The target was a VapC45 PIN-like domain protein from Actinomycetes, and the binder was an 80-residue helical miniprotein.

Target sequence: MSSRGNTSSTNKKSNPLSEPNYQQPLEFFLDRGLGKGVAAGLIELGWHIHRIVDHFPNDAQETTDETWIEFGLTRAWVPLCKDGRIKGRAVERAPLEKHAAVMFYLDNQQLTISAMIERVHSARSAIHHAVERGGPAAYAVTAQGIRRTWP

Starting binder: NKEIENVIEELAFAAGLSLSMEERMIRAYKEALKEGSKEAFEEFLKQLKEIVKKSKRYSKYLEKKEKELEKLIKEEIKKQ

A model of the two together, with the target as the first chain:
């Protein structure tokens, strides 16, 4: 045993910055309701964003929630939606259950673009913690953080 | 100083650091603040910049936050 709790060394200060811990950044998949402005604003703040309009024909107008959520989850992209209607429908929740995944949505549908960006960004730590915990789960993103709303 | 802590959190986020690493960066700042010397703050900033460089994240946001932190730390040194 090369390390012990009783060393007598005078090099006693631990360095909290030694051996940094890097993670693969989370990548988010935004529904049509959040729009280009929210995506651009989050990108400017350091988020890694994919939009469903960029991955499906006709701006994803005919793409079901089950389809785009499954598509994103196979790529480890976290669903981020404007509203929470997905959590109320068993067919559209199925990809979350299959992948033991989490999704997020805004708790207020009347926010301006800048308010949506601020709401999501201020919750970034809570969002990352929830993804680490795993799912299946859905969370409302609130002014105070996140709130699990399903199951 | 809450402004400095917020910039550290933003920097950690933009650099792709873990949440536990973000907490360690805040702790390192607080240790430098408690010591209160120019040398402690300069060492903190040197190590933090090395971490950011090794992240290999390159964005205007990251650069902006790093410069903002440098400015705030220099102001903090003047207060000591």
């Amino acid at each position: 045993m090369s390390s012990r709790g009783n060393t007598s060394s005078t090099n006693k200060k631990s360095n909290p910055l030694s051996e940094p811990n890097y993670q693969q950044p989370l990548e988010f998949f935004l529904d049509r309701g959040l729009g280009k402005g929210v995506a651009a604003g989050l990108i400017e703040l350091g988020w890694h964003i994919h939009r469903i309009v960029d991955h499906f024909p006709n701006d994803a107008q005919e793409t079901t929630d089950e389809t785009w959520i499954e598509f994103g989850l196979t790529r480890a992209w976290v669903p981020l939606c404007k509203d929470g209607r997905i959590k109320g429908r068993a067919v559209e929740r199925a990809p979350l259950e299959k992948h033991a995944a989490v999704m997020f949505y805004l708790d207020n549908q009347q926010l301006t673009i800048s308010a949506m960006i601020e709401r999501v960004h201020s919750a970034r730590s809570a969002i990352h913690h929830a993804v680490e915990r795993g799912g299946p789960a859905a969370y409302a993103v609130t002014a105070q953080g996140i709130r699990r709303t399903w199951p | 100083n809450k402004e400095i802590e917020n910039v550290i959190e933003e920097l950690a986020f933009a650099a792709g650091l873990s949440l536990s690493m973000e907490e360690r960066m805040i702790r390192a700042y607080k240790e430098a603040l408690k010591e209160g010397s120019k040398e402690a703050f300069e060492e903190f900033l040197k190590q933090l910049k090395e971490i950011v460089k090794k992240s290999k994240r390159y964005s205007k946001y990251l650069e902006k936050k790093e410069k903002e932190l440098e400015k705030l730390i220099k102001e903090e040194i003047k207060k000591q």

The site combined a long target loop (S14 to L26), the patch from E44 to H48, and a helix face running from H121 to E132. All structures and changes in binding described here were computed, not measured.

## Trial 1: G16H and S18Q

With G16H and S18Q, the binder's predicted grip loosened sharply. These binder loop residues had formed backbone hydrogen bonds with target Q23 and N21, respectively, and the serine side chain had also bonded to N21. The variant could not be placed reliably. Larger side chains may have disrupted this close pairing, and the starting design remained the current lead.

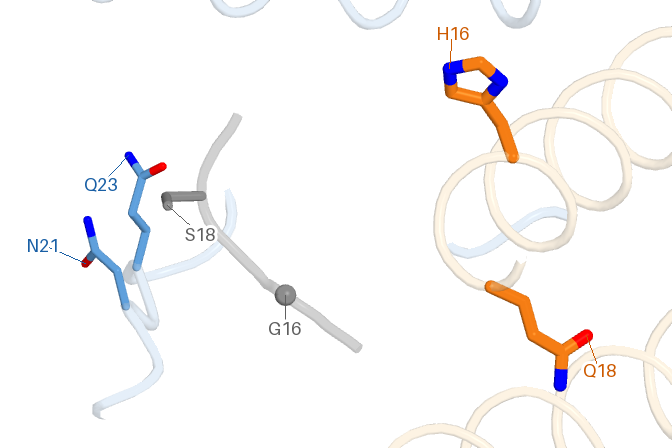
G16H and S18Q laid onto the earlier design's pose, with old side chains gray, new ones orange, and target N21 and Q23 blue. These views use one predicted model apiece and draw its polar contacts as dashes; the discussion ignores those that don't recur across predictions.

## Trial 2: F13V and Q47M

The F13V and Q47M variant, modelled with the target, was seemingly a far weaker binder. Binder F13, in the first helix, had rested against target G46, W47, H121, R124 and H128, while binder Q47 had hydrogen-bonded to target N15. Valine offers less surface and methionine lacks the amide, so either could have mattered.

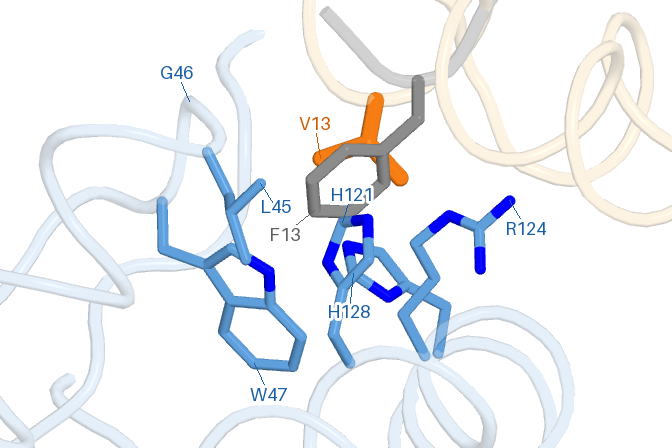
F13V near target W47, H121, R124 and H128.

## Trial 3: A28V and I51W

A28V with I51W was expected to weaken binding greatly. Binder A28 had sat against target P16 and L17, and binder I51 against target L17, P20 and Y22. Both mutations added bulk around the target loop, so crowding was a plausible cause.

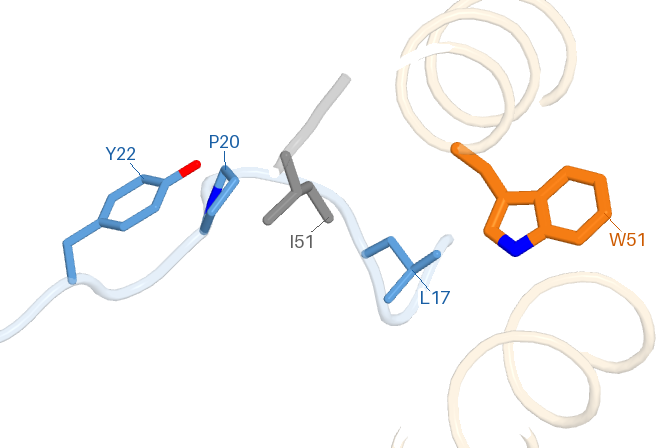
I51W laid onto the earlier design's pose, beside target L17, P20 and Y22.

## Trial 4: R24K and S55R

When R24K and S55R were made, predicted recognition deteriorated. Binder R24 had hydrogen-bonded to the backbone of target P16, S18 and E19, a network that lysine's single amino group would struggle to reproduce. However, binder S55 had touched target Y22, and arginine there could also have interfered.

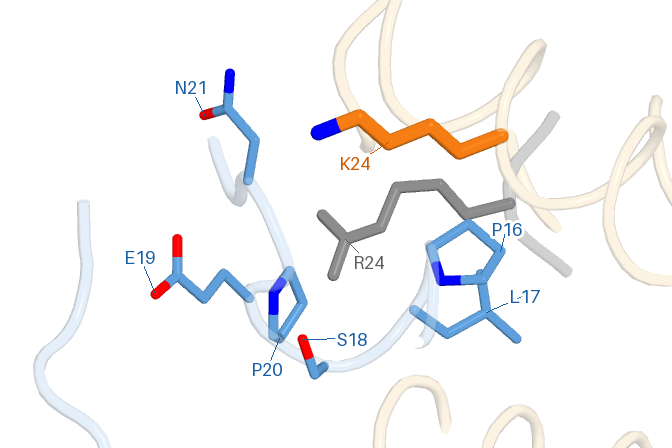
R24K beside the target loop from P16 to N21.

## Trial 5: Y61W

Y61W neither tightened nor loosened the predicted grip appreciably. Tryptophan, in the binder's fourth helix, leaned on target L45 as tyrosine had. Elsewhere, new packing on target P16 and Y22 accompanied the loss of a hydrogen bond to Y22. The larger ring offered no clear advantage and was not kept.

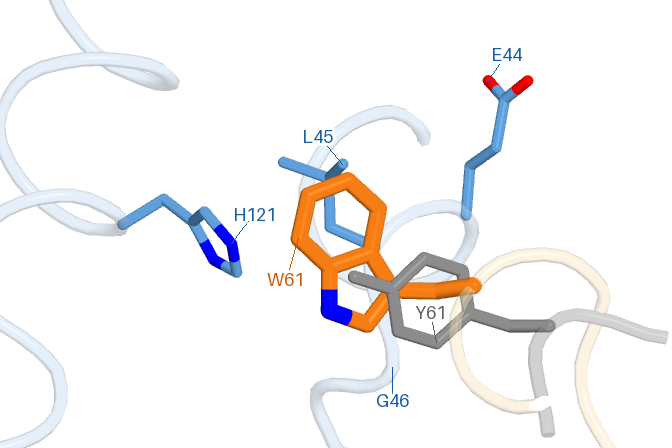
Y61W near target E44, L45 and G46.

## Trial 6: A15M and L19Y

Modelled with A15M and L19Y, the binder appeared weaker. Binder A15 had made no lasting target contact, whereas binder L19 had lain against target S125, H128 and H129. Tyrosine may have been too large for that helix face, but the pose was uncertain and A15M could have contributed.

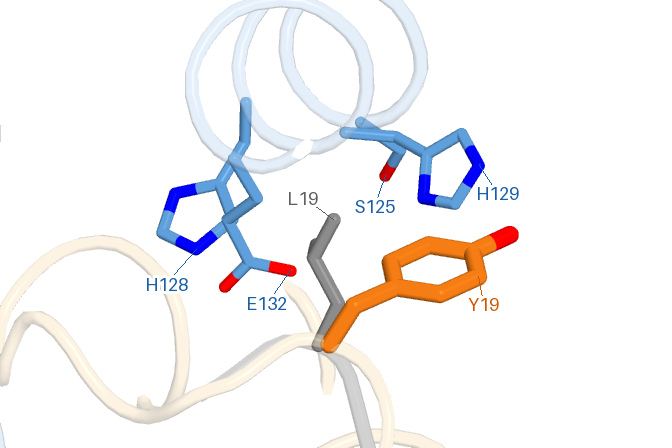
L19Y facing target S125, H128, H129 and E132.

## Trial 7: M21L

M21L was predicted to impair binding severely. Methionine, in the binder's second helix, had packed against target L17 and P20, and the variant had no dependable pose. Leucine is also hydrophobic, so its shorter, branched shape was the likelier problem.

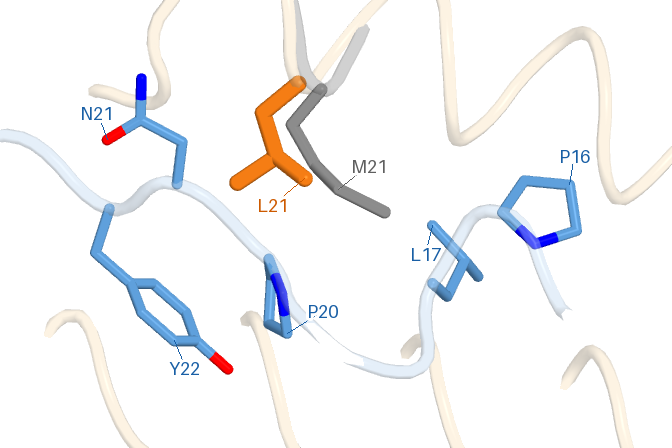
M21L beside target L17 and P20.

## Trial 8: F13D

With F13D, computed recognition declined. A small, charged side chain replaced the binder ring lying among target W47, R124 and H128. Although aspartate can pair with arginine, no convincing complex emerged, suggesting that this spot needed broad nonpolar contact more than an opposite charge.

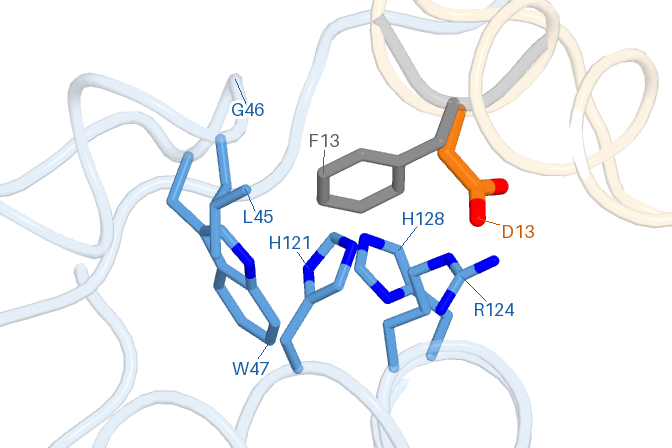
F13D laid onto the earlier design's pose, near target W47, R124 and H128.

## Trial 9: F13D and A28W

Combining F13D with A28W loosened the predicted grip drastically. The setback exceeded that of F13D alone, implying a further cost from tryptophan, probably because it could not fit where the binder's alanine had met target P16 and L17.

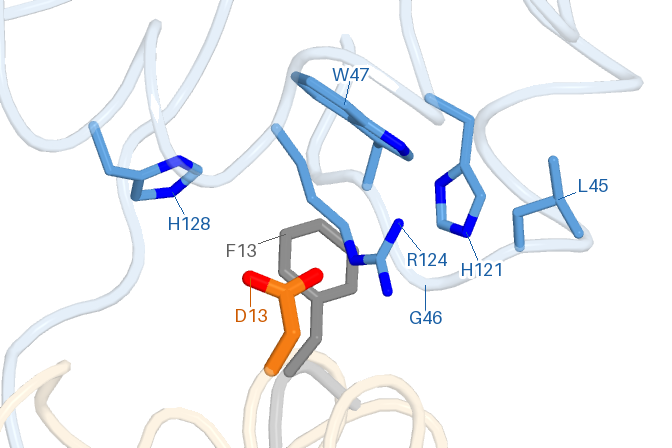
F13D laid onto the earlier design's pose, among target G46, W47, H121 and R124.

## Trial 10: M21H

The modelled M21H variant was seemingly a weaker binder. Its placement was unresolved, but a polar imidazole was probably a poor substitute for methionine against the nonpolar side chains of target L17 and P20.

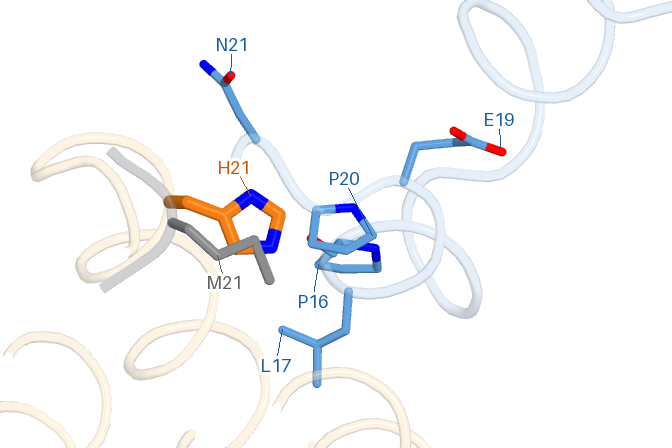
M21H near target L17, E19 and P20.

## Trial 11: A28Y

A28Y was expected to weaken binding. Where the binder's alanine had nestled against target P16 and L17, tyrosine gave no trustworthy arrangement. This single mutation supported the inference that the position had little spare room.

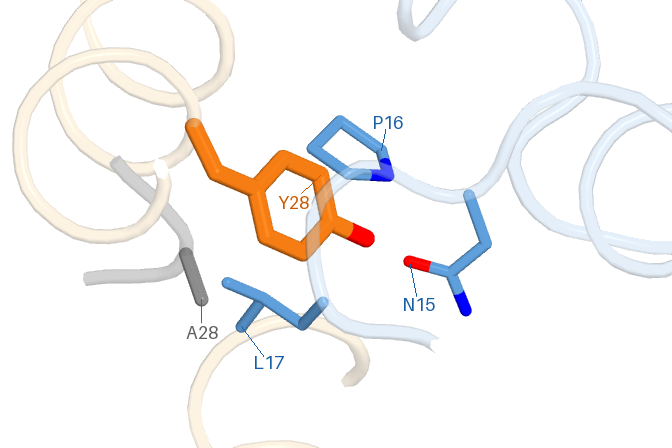
A28Y beside target N15, P16 and L17.

## Trial 12: E9Q and F13Q

After E9Q and F13Q, predicted recognition worsened. Binder E9 had only grazed target R124, while F13 had packed broadly around it. Losing the ring was the more plausible cause, although removing a negative charge near the arginine was not tested separately.

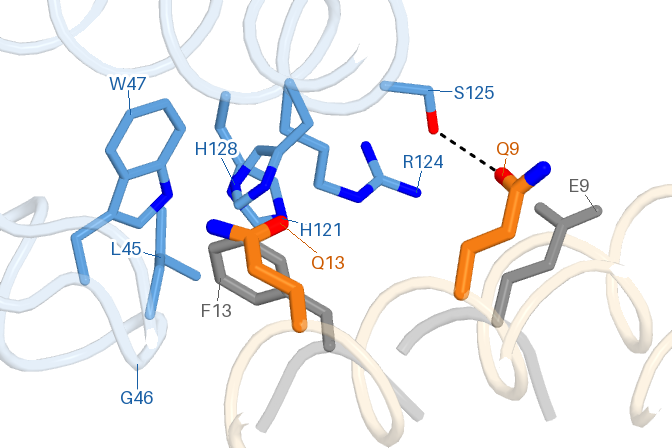
E9Q and F13Q near target W47, R124, S125 and H128.

## Trial 13: R57Y and Y61F

R57Y with Y61F tightened the predicted grip greatly. In a binder loop, R57 had touched only target P25, whereas tyrosine also reached Q24 and H48. Binder F61 retained the contact with target L45 and added G46. A flat ring against proline and a less polar ring beside leucine could both have helped, so neither earned sole credit.

Elsewhere, binder N6 and A14 gained hydrogen bonds to target R124 and H48, respectively, while binder E10 lost its salt bridge to R124 and F13 lost some packing. This variant became the current lead.

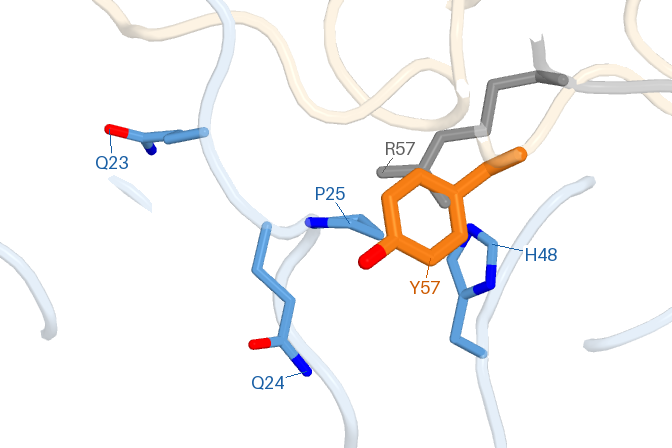
R57Y beside target Q24, P25 and H48.

## Trial 14: S18Q

The S18Q variant of the current lead was, in the model, a far weaker binder. The binder's serine had bonded to target N21 through both backbone and side chain. Glutamine can hydrogen-bond too, but was probably too long for this geometry. It might by itself have explained the first trial's result.

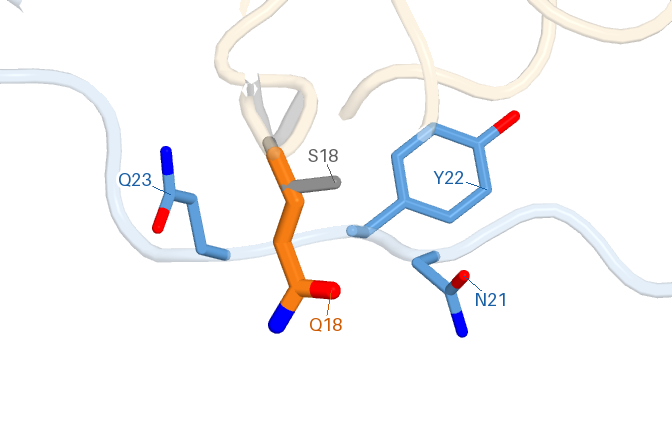
S18Q near target N21, Y22 and Q23.

## Trial 15: L19A and K71R

L19A with K71R was expected to improve binding. Binder A19 kept leucine's packing against target H128, H129 and E132, and added backbone-mediated hydrogen bonds with H128 and E132. Binder L17 and E22 gained bonds to target H128 and S125, respectively, although contacts with target H48 disappeared.

The smaller side chain may have let the helices settle closer. Binder position 71 had no sustained target contact before or after, making L19A the likelier contributor, though it was not isolated. Both mutations entered the current lead.

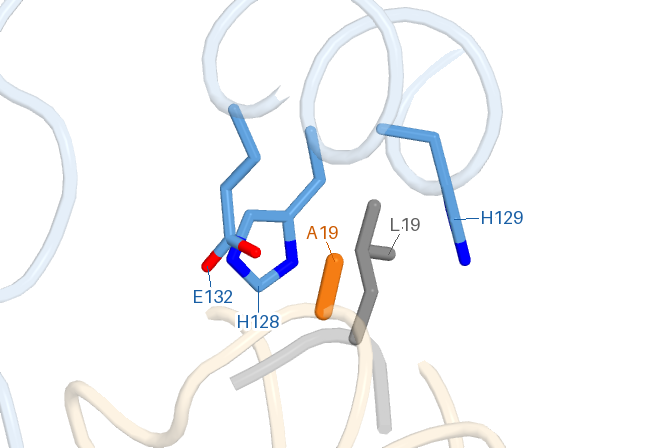
L19A facing target H128, H129 and E132.

## Trial 16: M21F

Once M21F was made, predicted recognition improved. Phenylalanine touched target L17 and P20, as methionine had, and its flat, nonpolar face may have fitted them better. Nearby, binder A19, S20 and E22 gained hydrogen bonds to target H129, E132 and H128, respectively, while binder R24 lost its bond to target E19. M21F joined the current lead.

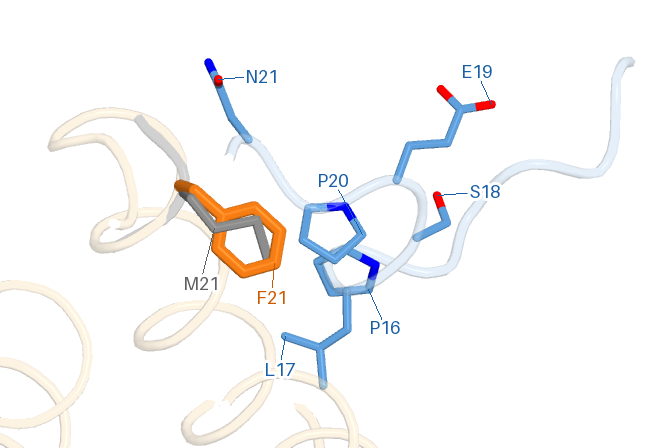
M21F beside target L17 and P20.

## Trial 17: F13H

F13H loosened the predicted grip. Histidine still touched target R124 and H128 but lost phenylalanine's contacts with F28 and W47, and binder N6, E9 and E10 also shed contacts. A smaller, more polar ring apparently could not serve the aromatic side of this patch.

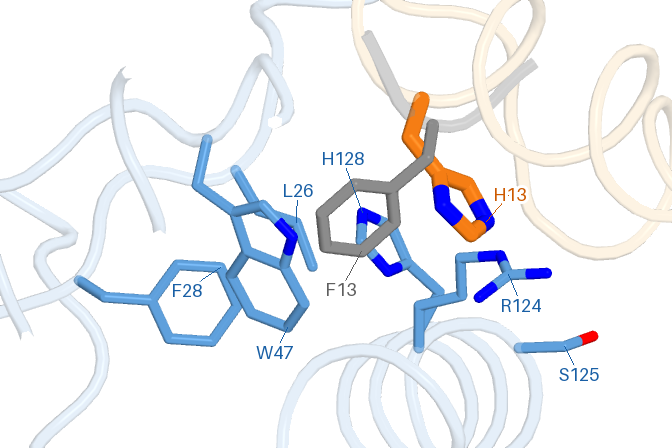
F13H among target F28, W47, R124 and H128.

## Trial 18: F21I

Modelled with F21I, the binder seemed much weaker. The ring's packing against target L17 and P20 gave way to an uncertain pose. As with leucine, a branched aliphatic side chain was apparently the wrong shape here.

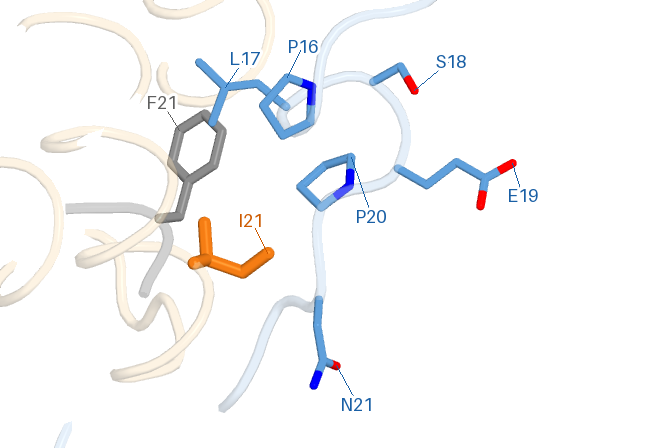
F21I near target L17 and P20.

## Trial 19: F21I and F44E

F21I with F44E was predicted to weaken binding severely. Both binder phenylalanines had packed against target L17. Glutamate, in the third helix, would bring charge to that hydrophobic cluster, but F21I alone had been so damaging that the effect of F44E remained unknown.

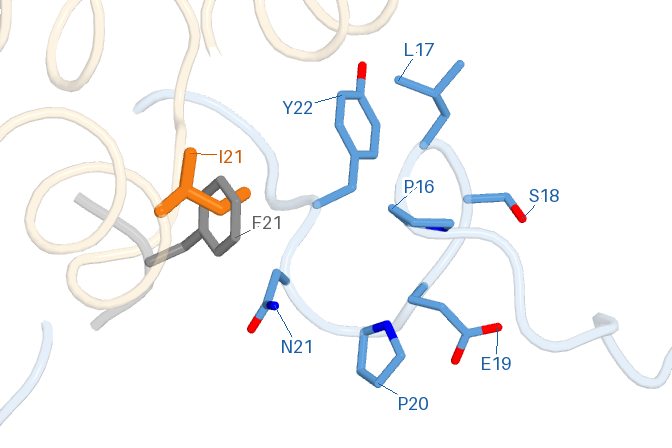
F21I beside the target loop from P16 to Y22.

## What the target wanted

The best design came from trial 16 and carried L19A, M21F, R57Y, Y61F and K71R. It had a confidently modelled interface and was predicted to bind far better than the start.

Final binder: NKEIENVIEELAFAAGLSASFEERMIRAYKEALKEGSKEAFEEFLKQLKEIVKKSKYYSKFLEKKEKELERLIKEEIKKQ

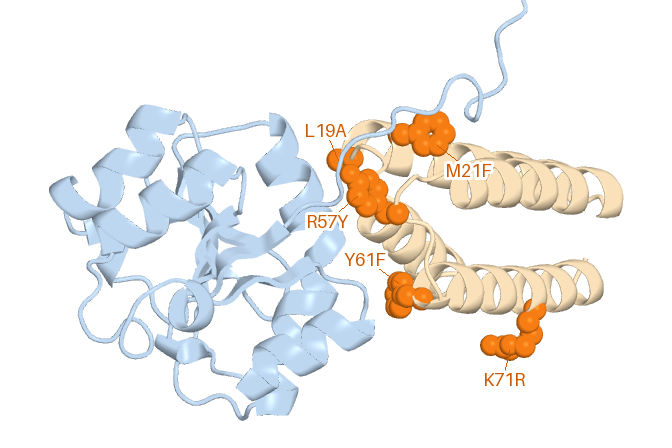
The final complex, with the target pale blue, the binder pale orange, and side chains that differ from the start as orange spheres.

The predictions favored a hydrophobic cradle for target P16, L17 and P20, formed by binder F21, M25, A28, F44 and I51. Position 21 did best with phenylalanine, accepted methionine, and fared poorly with leucine, isoleucine or histidine. Position 28 appeared to need a small side chain. The target loop was also held by hydrogen bonds from binder G16, S18, R24 and Q47, although only serine's importance was tested alone.

Against target F28, W47, R124 and H128, the models favored phenylalanine at binder position 13. On weaker evidence from paired mutations, they also favored alanine at 19, facing target H128, H129 and E132, and aromatic rings at 57 and 61, against target P25 and L45. The main things to avoid were smaller or polar replacements at 13, branched or polar side chains at 21, and added bulk at 18 and 28.